A proline in a surface loop of the response regulator PleD marked one edge of the site in this run. Beside it lay a patch of leucine and isoleucine side chains, bordered by acidic residues. The binder was a helical miniprotein of 83 residues.

Target sequence: MPSRDDILHAKILVVDDSADNVELMLEILREAGYTDVSSTMLPEQVCPMHRQHCYDLILLDLQMPGLNGFQVMKGLKEIEQGGYLPVLALTAQPSFKIAALEAGARDFISKPFDLLEVHKRIHNMLEVRLL

Starting binder: MSSRRAREALEEFLRSAPLTEREKRILRKLFDIYASAEDDDEEYNRFSREFFRELQKERGSNARLQLFAFRFFVLLKRLRRAA

Predicted structure:
């Protein structure tokens, strides 16, 4: 099992085209003690950034204009080459939850963010990822 | 922490916040829910669920409201620890 310090030092990427949502998630994570949290508001940067930095977890908004979150997940699958996909989908629409899981996301977090849910789902995913 | 001190902190926070009057009213409602909460970890979890439940009643994207509600919640946590 990974240590608590291993979990808190995991490399996390927040992807959302809303500055307020990015800042909110960054503040939630940093208040919880995560020390290596990055963000982008540009979905086209996600795959290049993941190739370069090898994130342990990507929090990915599904409802971005232009290149949407499902297209980003398709690109991430090519990088991971059939491995475990480190994606937590963020969605405001309940109808997207099943589609996100079918697209390869491991789990989802609904908007507006429930703080307890955010903490539990992120911790659980990192526990598995860092094995 | 006294409810007077917490209410004074809320009104000072709202004075400078870039929120509409409707959004400020929502935060005042959330404060009333928080003020009834007990002081422990289960209180934090209960407040978080009530906060989420109240925000779900608001239509549309409320990212800014959520951000400033979270900032206020952190402020209240800090005031409670300092007491």

Nothing was measured in the lab: every structure was computed, and every effect was judged from the predicted interface.

At the start, the binder's helix 4 made most of the contacts. Its F70 lay against the target's L24, E27, I28, E31 and L115, and its L67 against E23 and L24. The binder's R64, R71 and K77 formed salt bridges along the acidic border, while Q56 and Q66 met the target's loop proline, P112. Each mutant was built on the best design so far, the baseline. All mutations are in the binder.

Mutant R81K left predicted target binding about the same. Neither arginine nor lysine made steady contact from this position late in helix 4, so the swap probably had little to act on. The baseline stayed as it was.

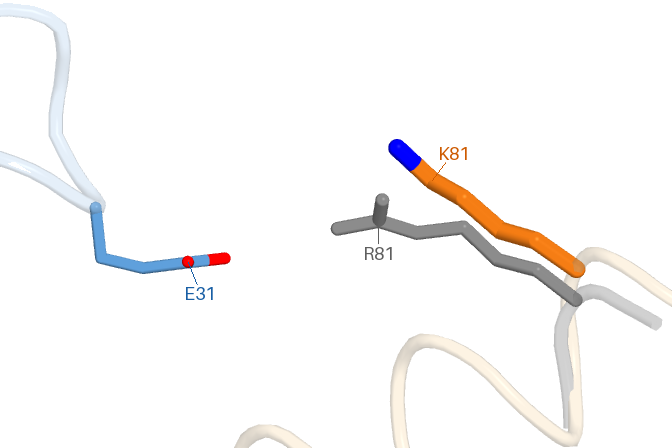
R81K near the target's E31, with the old side chain gray, the new one orange and target residues blue. Each close-up shows one of several predicted models, with close polar atoms joined by dashes; the description keeps to bonds found in a majority of the models.

Compared with the baseline, the binder carrying R49S+F52Y+R64Y+L67M showed a large loss of predicted affinity and could not be placed reliably. R49 and F52 had only grazed the target, but R64 had paired with its D20, and L67 had rested on its E23 and L24. Tyrosine cannot supply arginine's charge, which may have contributed, though the mutations could not be separated.

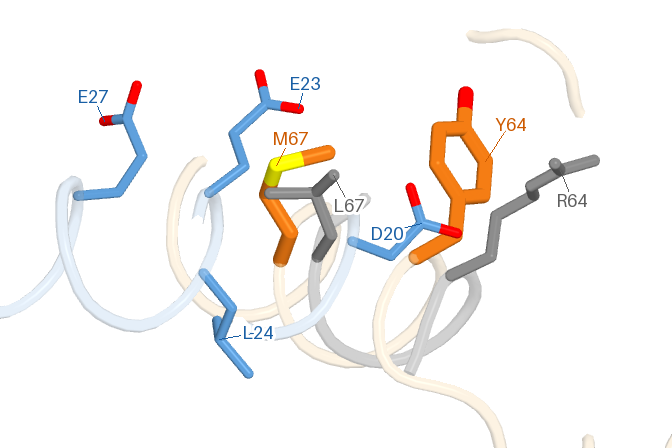
L67M and R64Y beside the target's D20, E23, L24 and E27.

The R64Q+F70L+R71I+V74T variant, modelled with the target, seemed a far weaker binder, with no dependable docking. It removed the charges that had paired with the target's D20, E23 and E27, shrank the ring over the hydrophobic patch, and put a hydroxyl where V74 had met the target's E31. Electrostatics and packing probably suffered together.

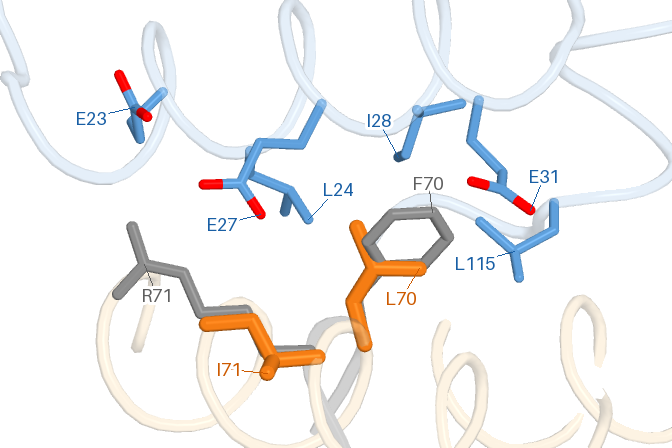
F70L and R71I, laid onto the earlier pose, with the target's E23, L24, E27, I28, E31 and L115.

With S48G+L55F+Q56V+F70W, predicted binding fell sharply and the binder's position became uncertain. S48 and L55 had made no steady target contact, whereas Q56 had touched the target's P112. Tryptophan may have been too bulky for the space F70 filled, although a glycine within helix 3 could also have unsettled the binder.

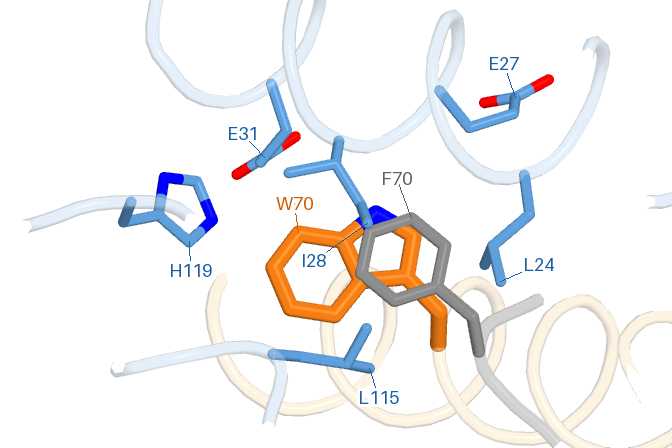
F70W among the target's L24, E27, I28, E31, L115 and H119.

The binder carrying Y34F+R49N+S61V+F68Y gained predicted affinity and became the baseline. Positions 34 and 68 had no steady target contact before or after. N49 brushed the target's L115 instead of D114 and L116, and the loop residue V61 came just within reach of P112. Elsewhere, the binder's R53 gained a salt bridge to D114, and Q56 a hydrogen bond to the P112 backbone. The gain may have come from a better fit against the target's loop, but no single mutation could be credited.

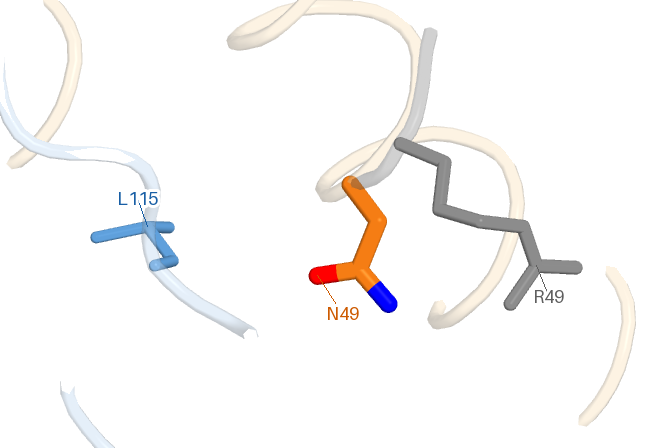
R49N beside the target's L115, with the old binder laid onto the new pose.

In the model, R71E+K77I seemed a much weaker binder and found no convincing position. R71 had formed salt bridges to the target's E23 and E27, and K77 to its E31. The mutations removed both positive charges and set a carboxylate opposite acidic residues, so repulsion was a likely contributor.

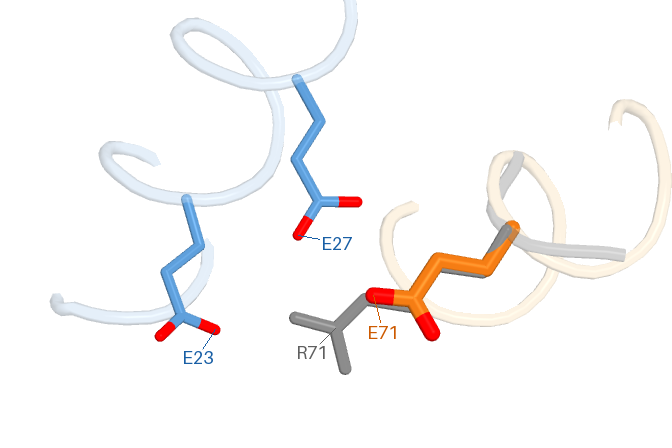
R71E, laid onto the earlier pose, opposite the target's E23 and E27.

Mutant R53Y+R64S+F70L+V74A diminished predicted binding. Y53 and S64 only skimmed the target's D114 and D20, where the arginines had formed salt bridges. L70 still reached E27, I28 and L115 but no longer L24 or E31, and A74 scarcely met E31. The binder's Q56 also lost its hold on the target's loop. Added packing by V61 and L67 apparently did not make up for these losses.

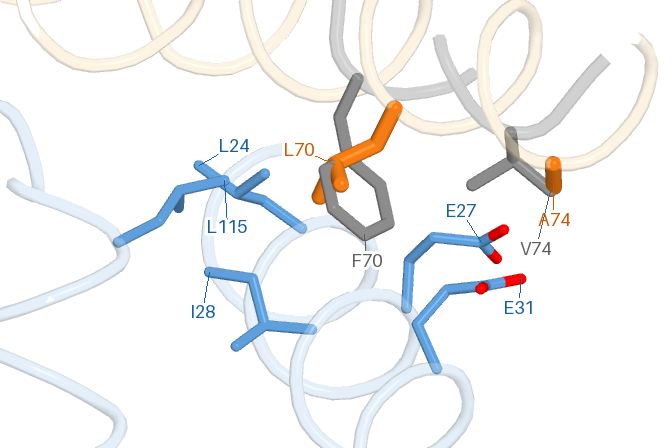
F70L and V74A against the target's L24, E27, I28, E31 and L115.

Relative to the baseline, R53Y+L67F+V74S+K77M lost a great deal of predicted affinity, leaving no trustworthy complex. The charges that had paired with the target's D114 and E31 were gone, as was the valine against E31. A rigid ring in place of L67 may also have fitted poorly over E23 and L24.

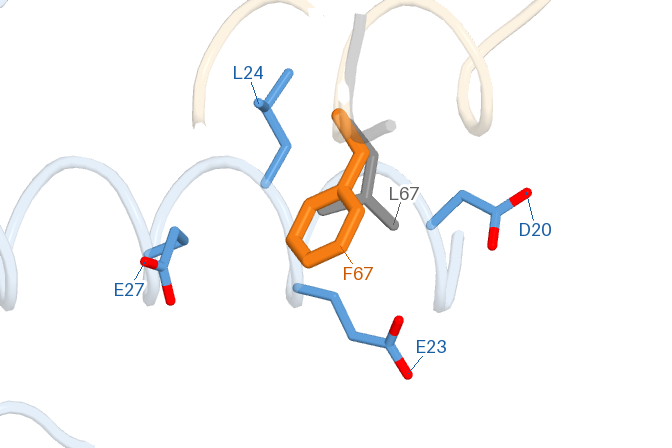
L67F beside the target's D20, E23, L24 and E27.

The F70R+K77R variant looked far weaker in prediction, and its placement was unresolved. Arginine at 77 kept the charge that had paired with the target's E31, so F70R was the likelier cause. Despite the glutamates nearby, a charged group would be costly to bury against the target's L24, I28 and L115.

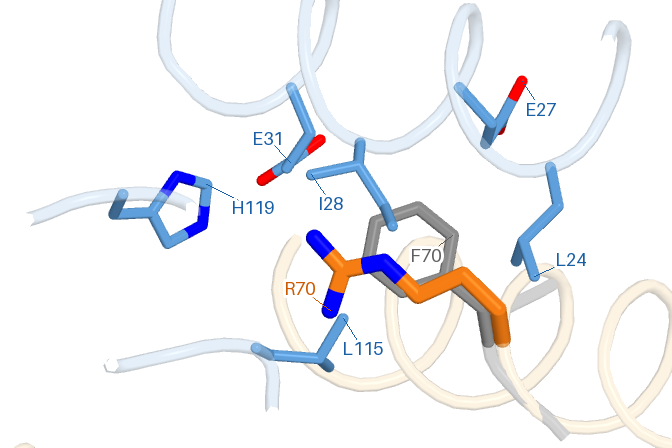
F70R among the target's L24, E27, I28, E31, L115 and H119.

Mutant A63G enhanced predicted binding and was carried forward. The alanine had pressed against the target's D20 and N21, which glycine only grazed. Meanwhile the binder's F52 gained contact with L24 and F113, and K57 with P112, while Q56 lost its hydrogen bond to P112 and Q66 its contacts with P112 and F113. Glycine usually destabilizes a helix, but here losing a methyl group may have let the binder settle differently against the target.

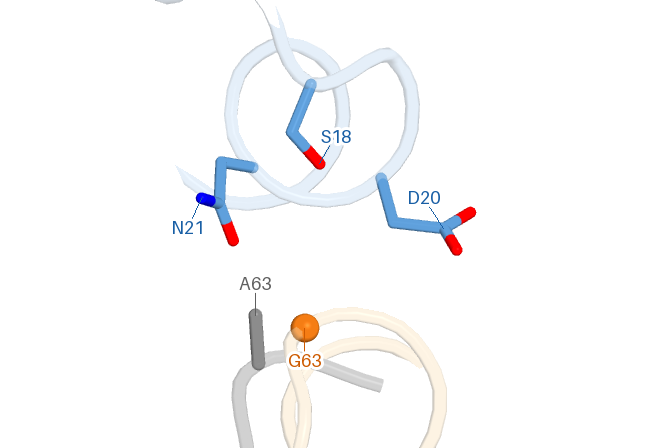
A63G beside the target's S18, D20 and N21.

Against this baseline, the binder carrying R53L+R64H+L67V+F70Y showed a large drop in predicted affinity. L53 lay against the target's P112 and D114, giving up the hydrogen bond R53 had by then made to the P112 backbone. H64 replaced the D20 salt bridge with a backbone hydrogen bond. V67 kept the leucine's partners, but Y70 no longer reached E31, and the binder's K77 lost its salt bridge there. New hydrogen bonds from N49 to D114 and L115 apparently could not offset the weaker charge pairing.

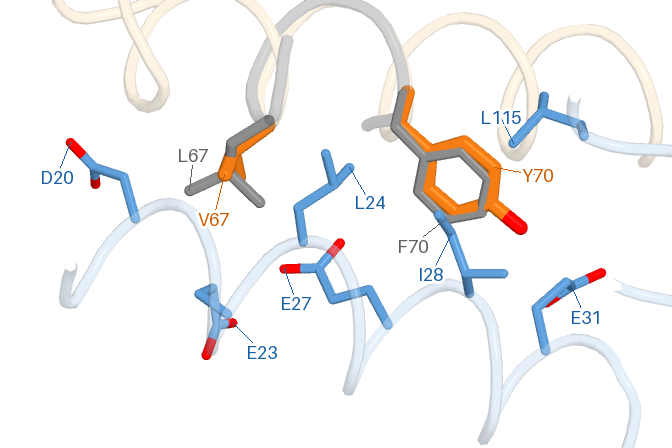
F70Y and L67V with the target's D20, E23, L24, E27, I28, E31 and L115.

Modelled with the target, L67N+F70Y appeared far weaker and could not be docked with confidence. Both original side chains had covered the target's L24. An amide and a hydroxyl need hydrogen-bond partners when buried, and this largely nonpolar patch probably offered too few.

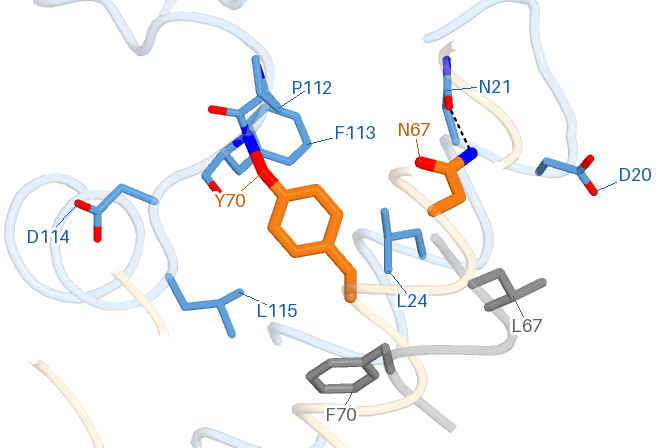
F70Y and L67N with the target's D20, N21, L24, P112, F113, D114 and L115.

Mutant L67Y+K77E greatly diminished predicted binding and gave no reliable arrangement. Tyrosine brought extra bulk to the spot over the target's E23 and L24, and glutamate reversed the charge that had paired with E31. Either crowding or repulsion could have been responsible.

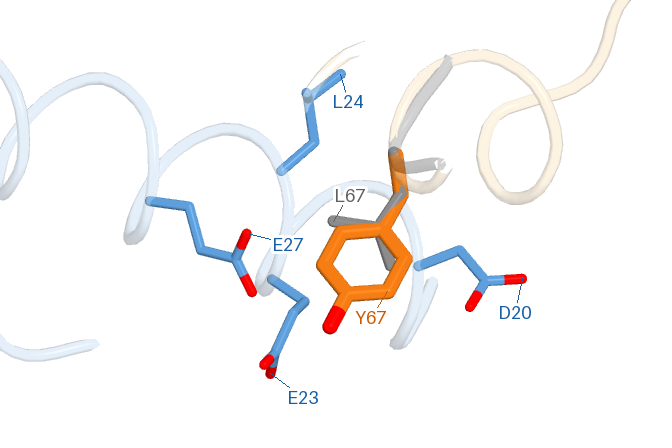
L67Y, laid onto the earlier pose, beside the target's D20, E23, L24 and E27.

Compared with the baseline, F52N lost predicted affinity. The phenylalanine had reached from helix 3 to the target's L24, F113 and L115, whereas asparagine made a hydrogen bond to the F113 backbone. The binder's Q66 regained its loop contacts and S48 met L115, but Q56 lost its bond to F113 and K57 left P112. This lone mutation suggested that nonpolar coverage was worth more here than a hydrogen bond.

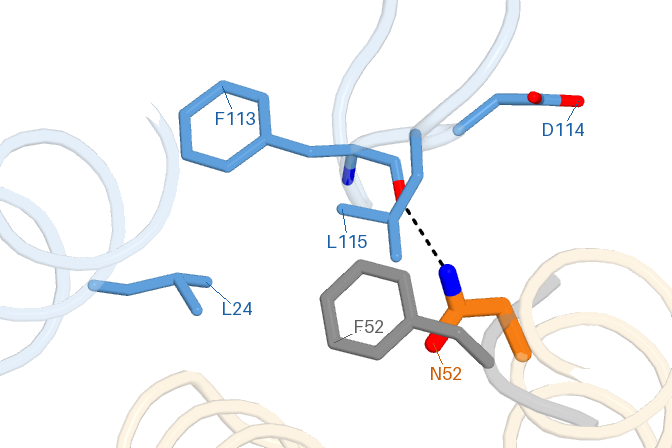
F52N beside the target's L24, F113, D114 and L115.

The K77L variant also seemed a weaker binder in the model. Lysine had formed a salt bridge to the target's E31, and leucine made no steady contact. Farther off, the binder's F52 and K57 lost contacts while N49, Q56 and Q66 gained some. The simplest reading was that the charge pair helped hold this end of helix 4 in place.

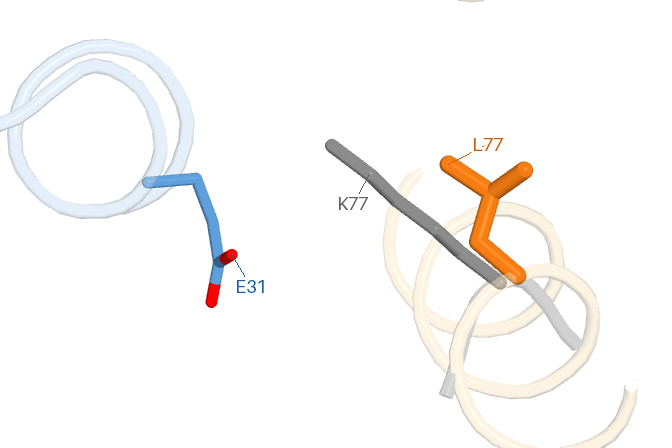
K77L opposite the target's E31.

Mutant E38P+Q56A improved predicted binding and became the baseline. Position 38, in a binder loop, had no steady target contact either way. A56 still touched the target's P112 but gave up glutamine's packing and backbone hydrogen bond with F113. The binder's Q66 took over that bond and joined V61 against P112, while F52 withdrew from L24 and F113, and K57 from P112. Alanine may have made room, or proline may have stiffened the binder's loop; neither was tested alone.

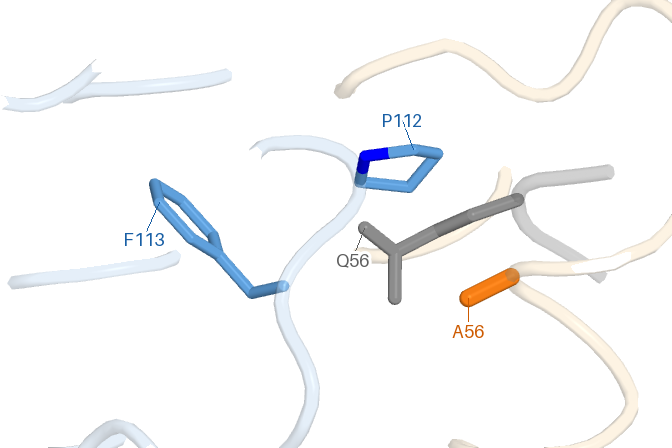
Q56A beside the target's P112 and F113.

The binder carrying R53K+G63I+R64E+F70V showed a steep loss of predicted affinity and no well-defined docking. K53 kept the charge facing the target's D114, but E64 put a like charge opposite D20. Isoleucine added bulk where G63 had skirted D20, N21 and L24, and valine was probably too short to span F70's patch.

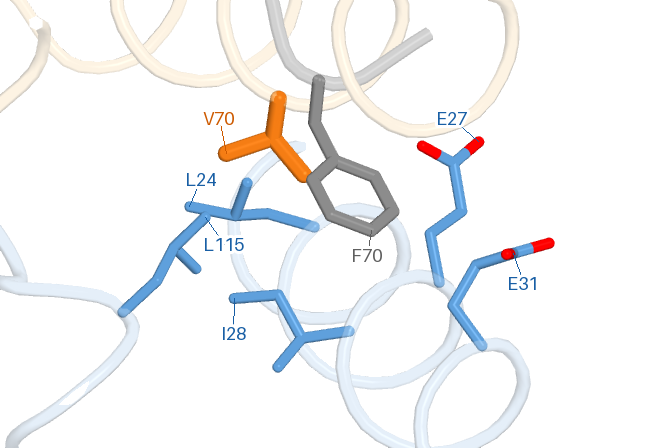
F70V among the target's L24, E27, I28, E31 and L115.

The modelled F52H+R53K+L67E+F70Y variant seemed far weaker, again without a credible placement. Apart from the conservative change facing the target's D114, each mutation made a hydrophobic contact more polar. E67 looked especially unsuitable, since it put a carboxylate where leucine had met the target's E23 and L24, though its share was not isolated.

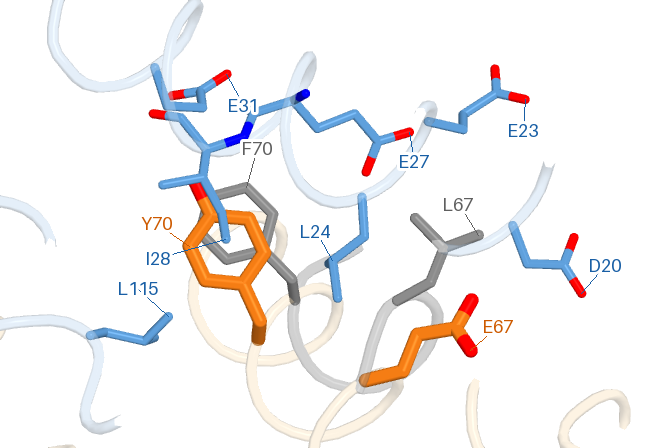
F70Y and L67E with the target's D20, E23, L24, E27, I28, E31 and L115.

The best design overall carried Y34F+E38P+R49N+Q56A+S61V+A63G+F68Y. Its predicted binding was far better than that of the starting binder, and its interface was modelled with confidence.

Final binder: MSSRRAREALEEFLRSAPLTEREKRILRKLFDIFASAPDDDEEYNRFSNEFFRELAKERGVNGRLQLYAFRFFVLLKRLRRAA

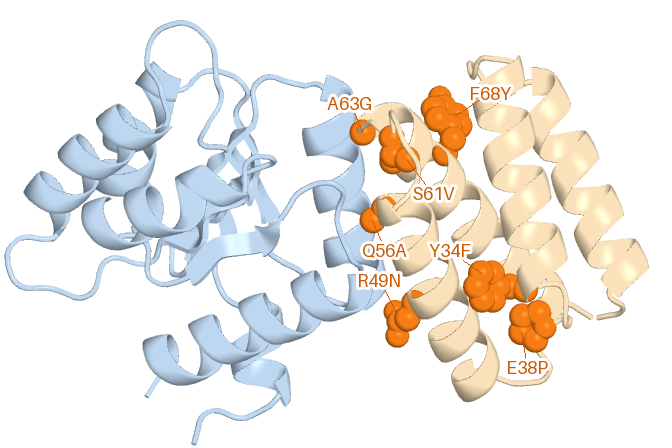
The whole final complex, with the target pale blue, the binder pale orange and side chains that differ from the start as orange spheres.

For this target, the predictions favored a hydrophobic center flanked by positive charge. The binder's F70 and L67 covered the patch around the target's L24, with V74 against E31 and F52 against L115. Around them, the binder's R53 paired with D114, R64 with D20, R71 with E23 and E27, and K77 with E31. Single mutations supported phenylalanine at 52 and lysine at 77. Every mutant altering 53, 64, 67, 70, 71 or 74 also fared worse, but always with other mutations present.

Near the target's loop, the best model used compact A56 and V61 against P112, with Q66 hydrogen-bonded to the F113 backbone. Glycine was preferred to alanine at 63, opposite D20 and N21. The predictions argued against acidic or neutral replacements for the basic residues, polar groups over the hydrophobic patch, and changes in the size of L67 or F70.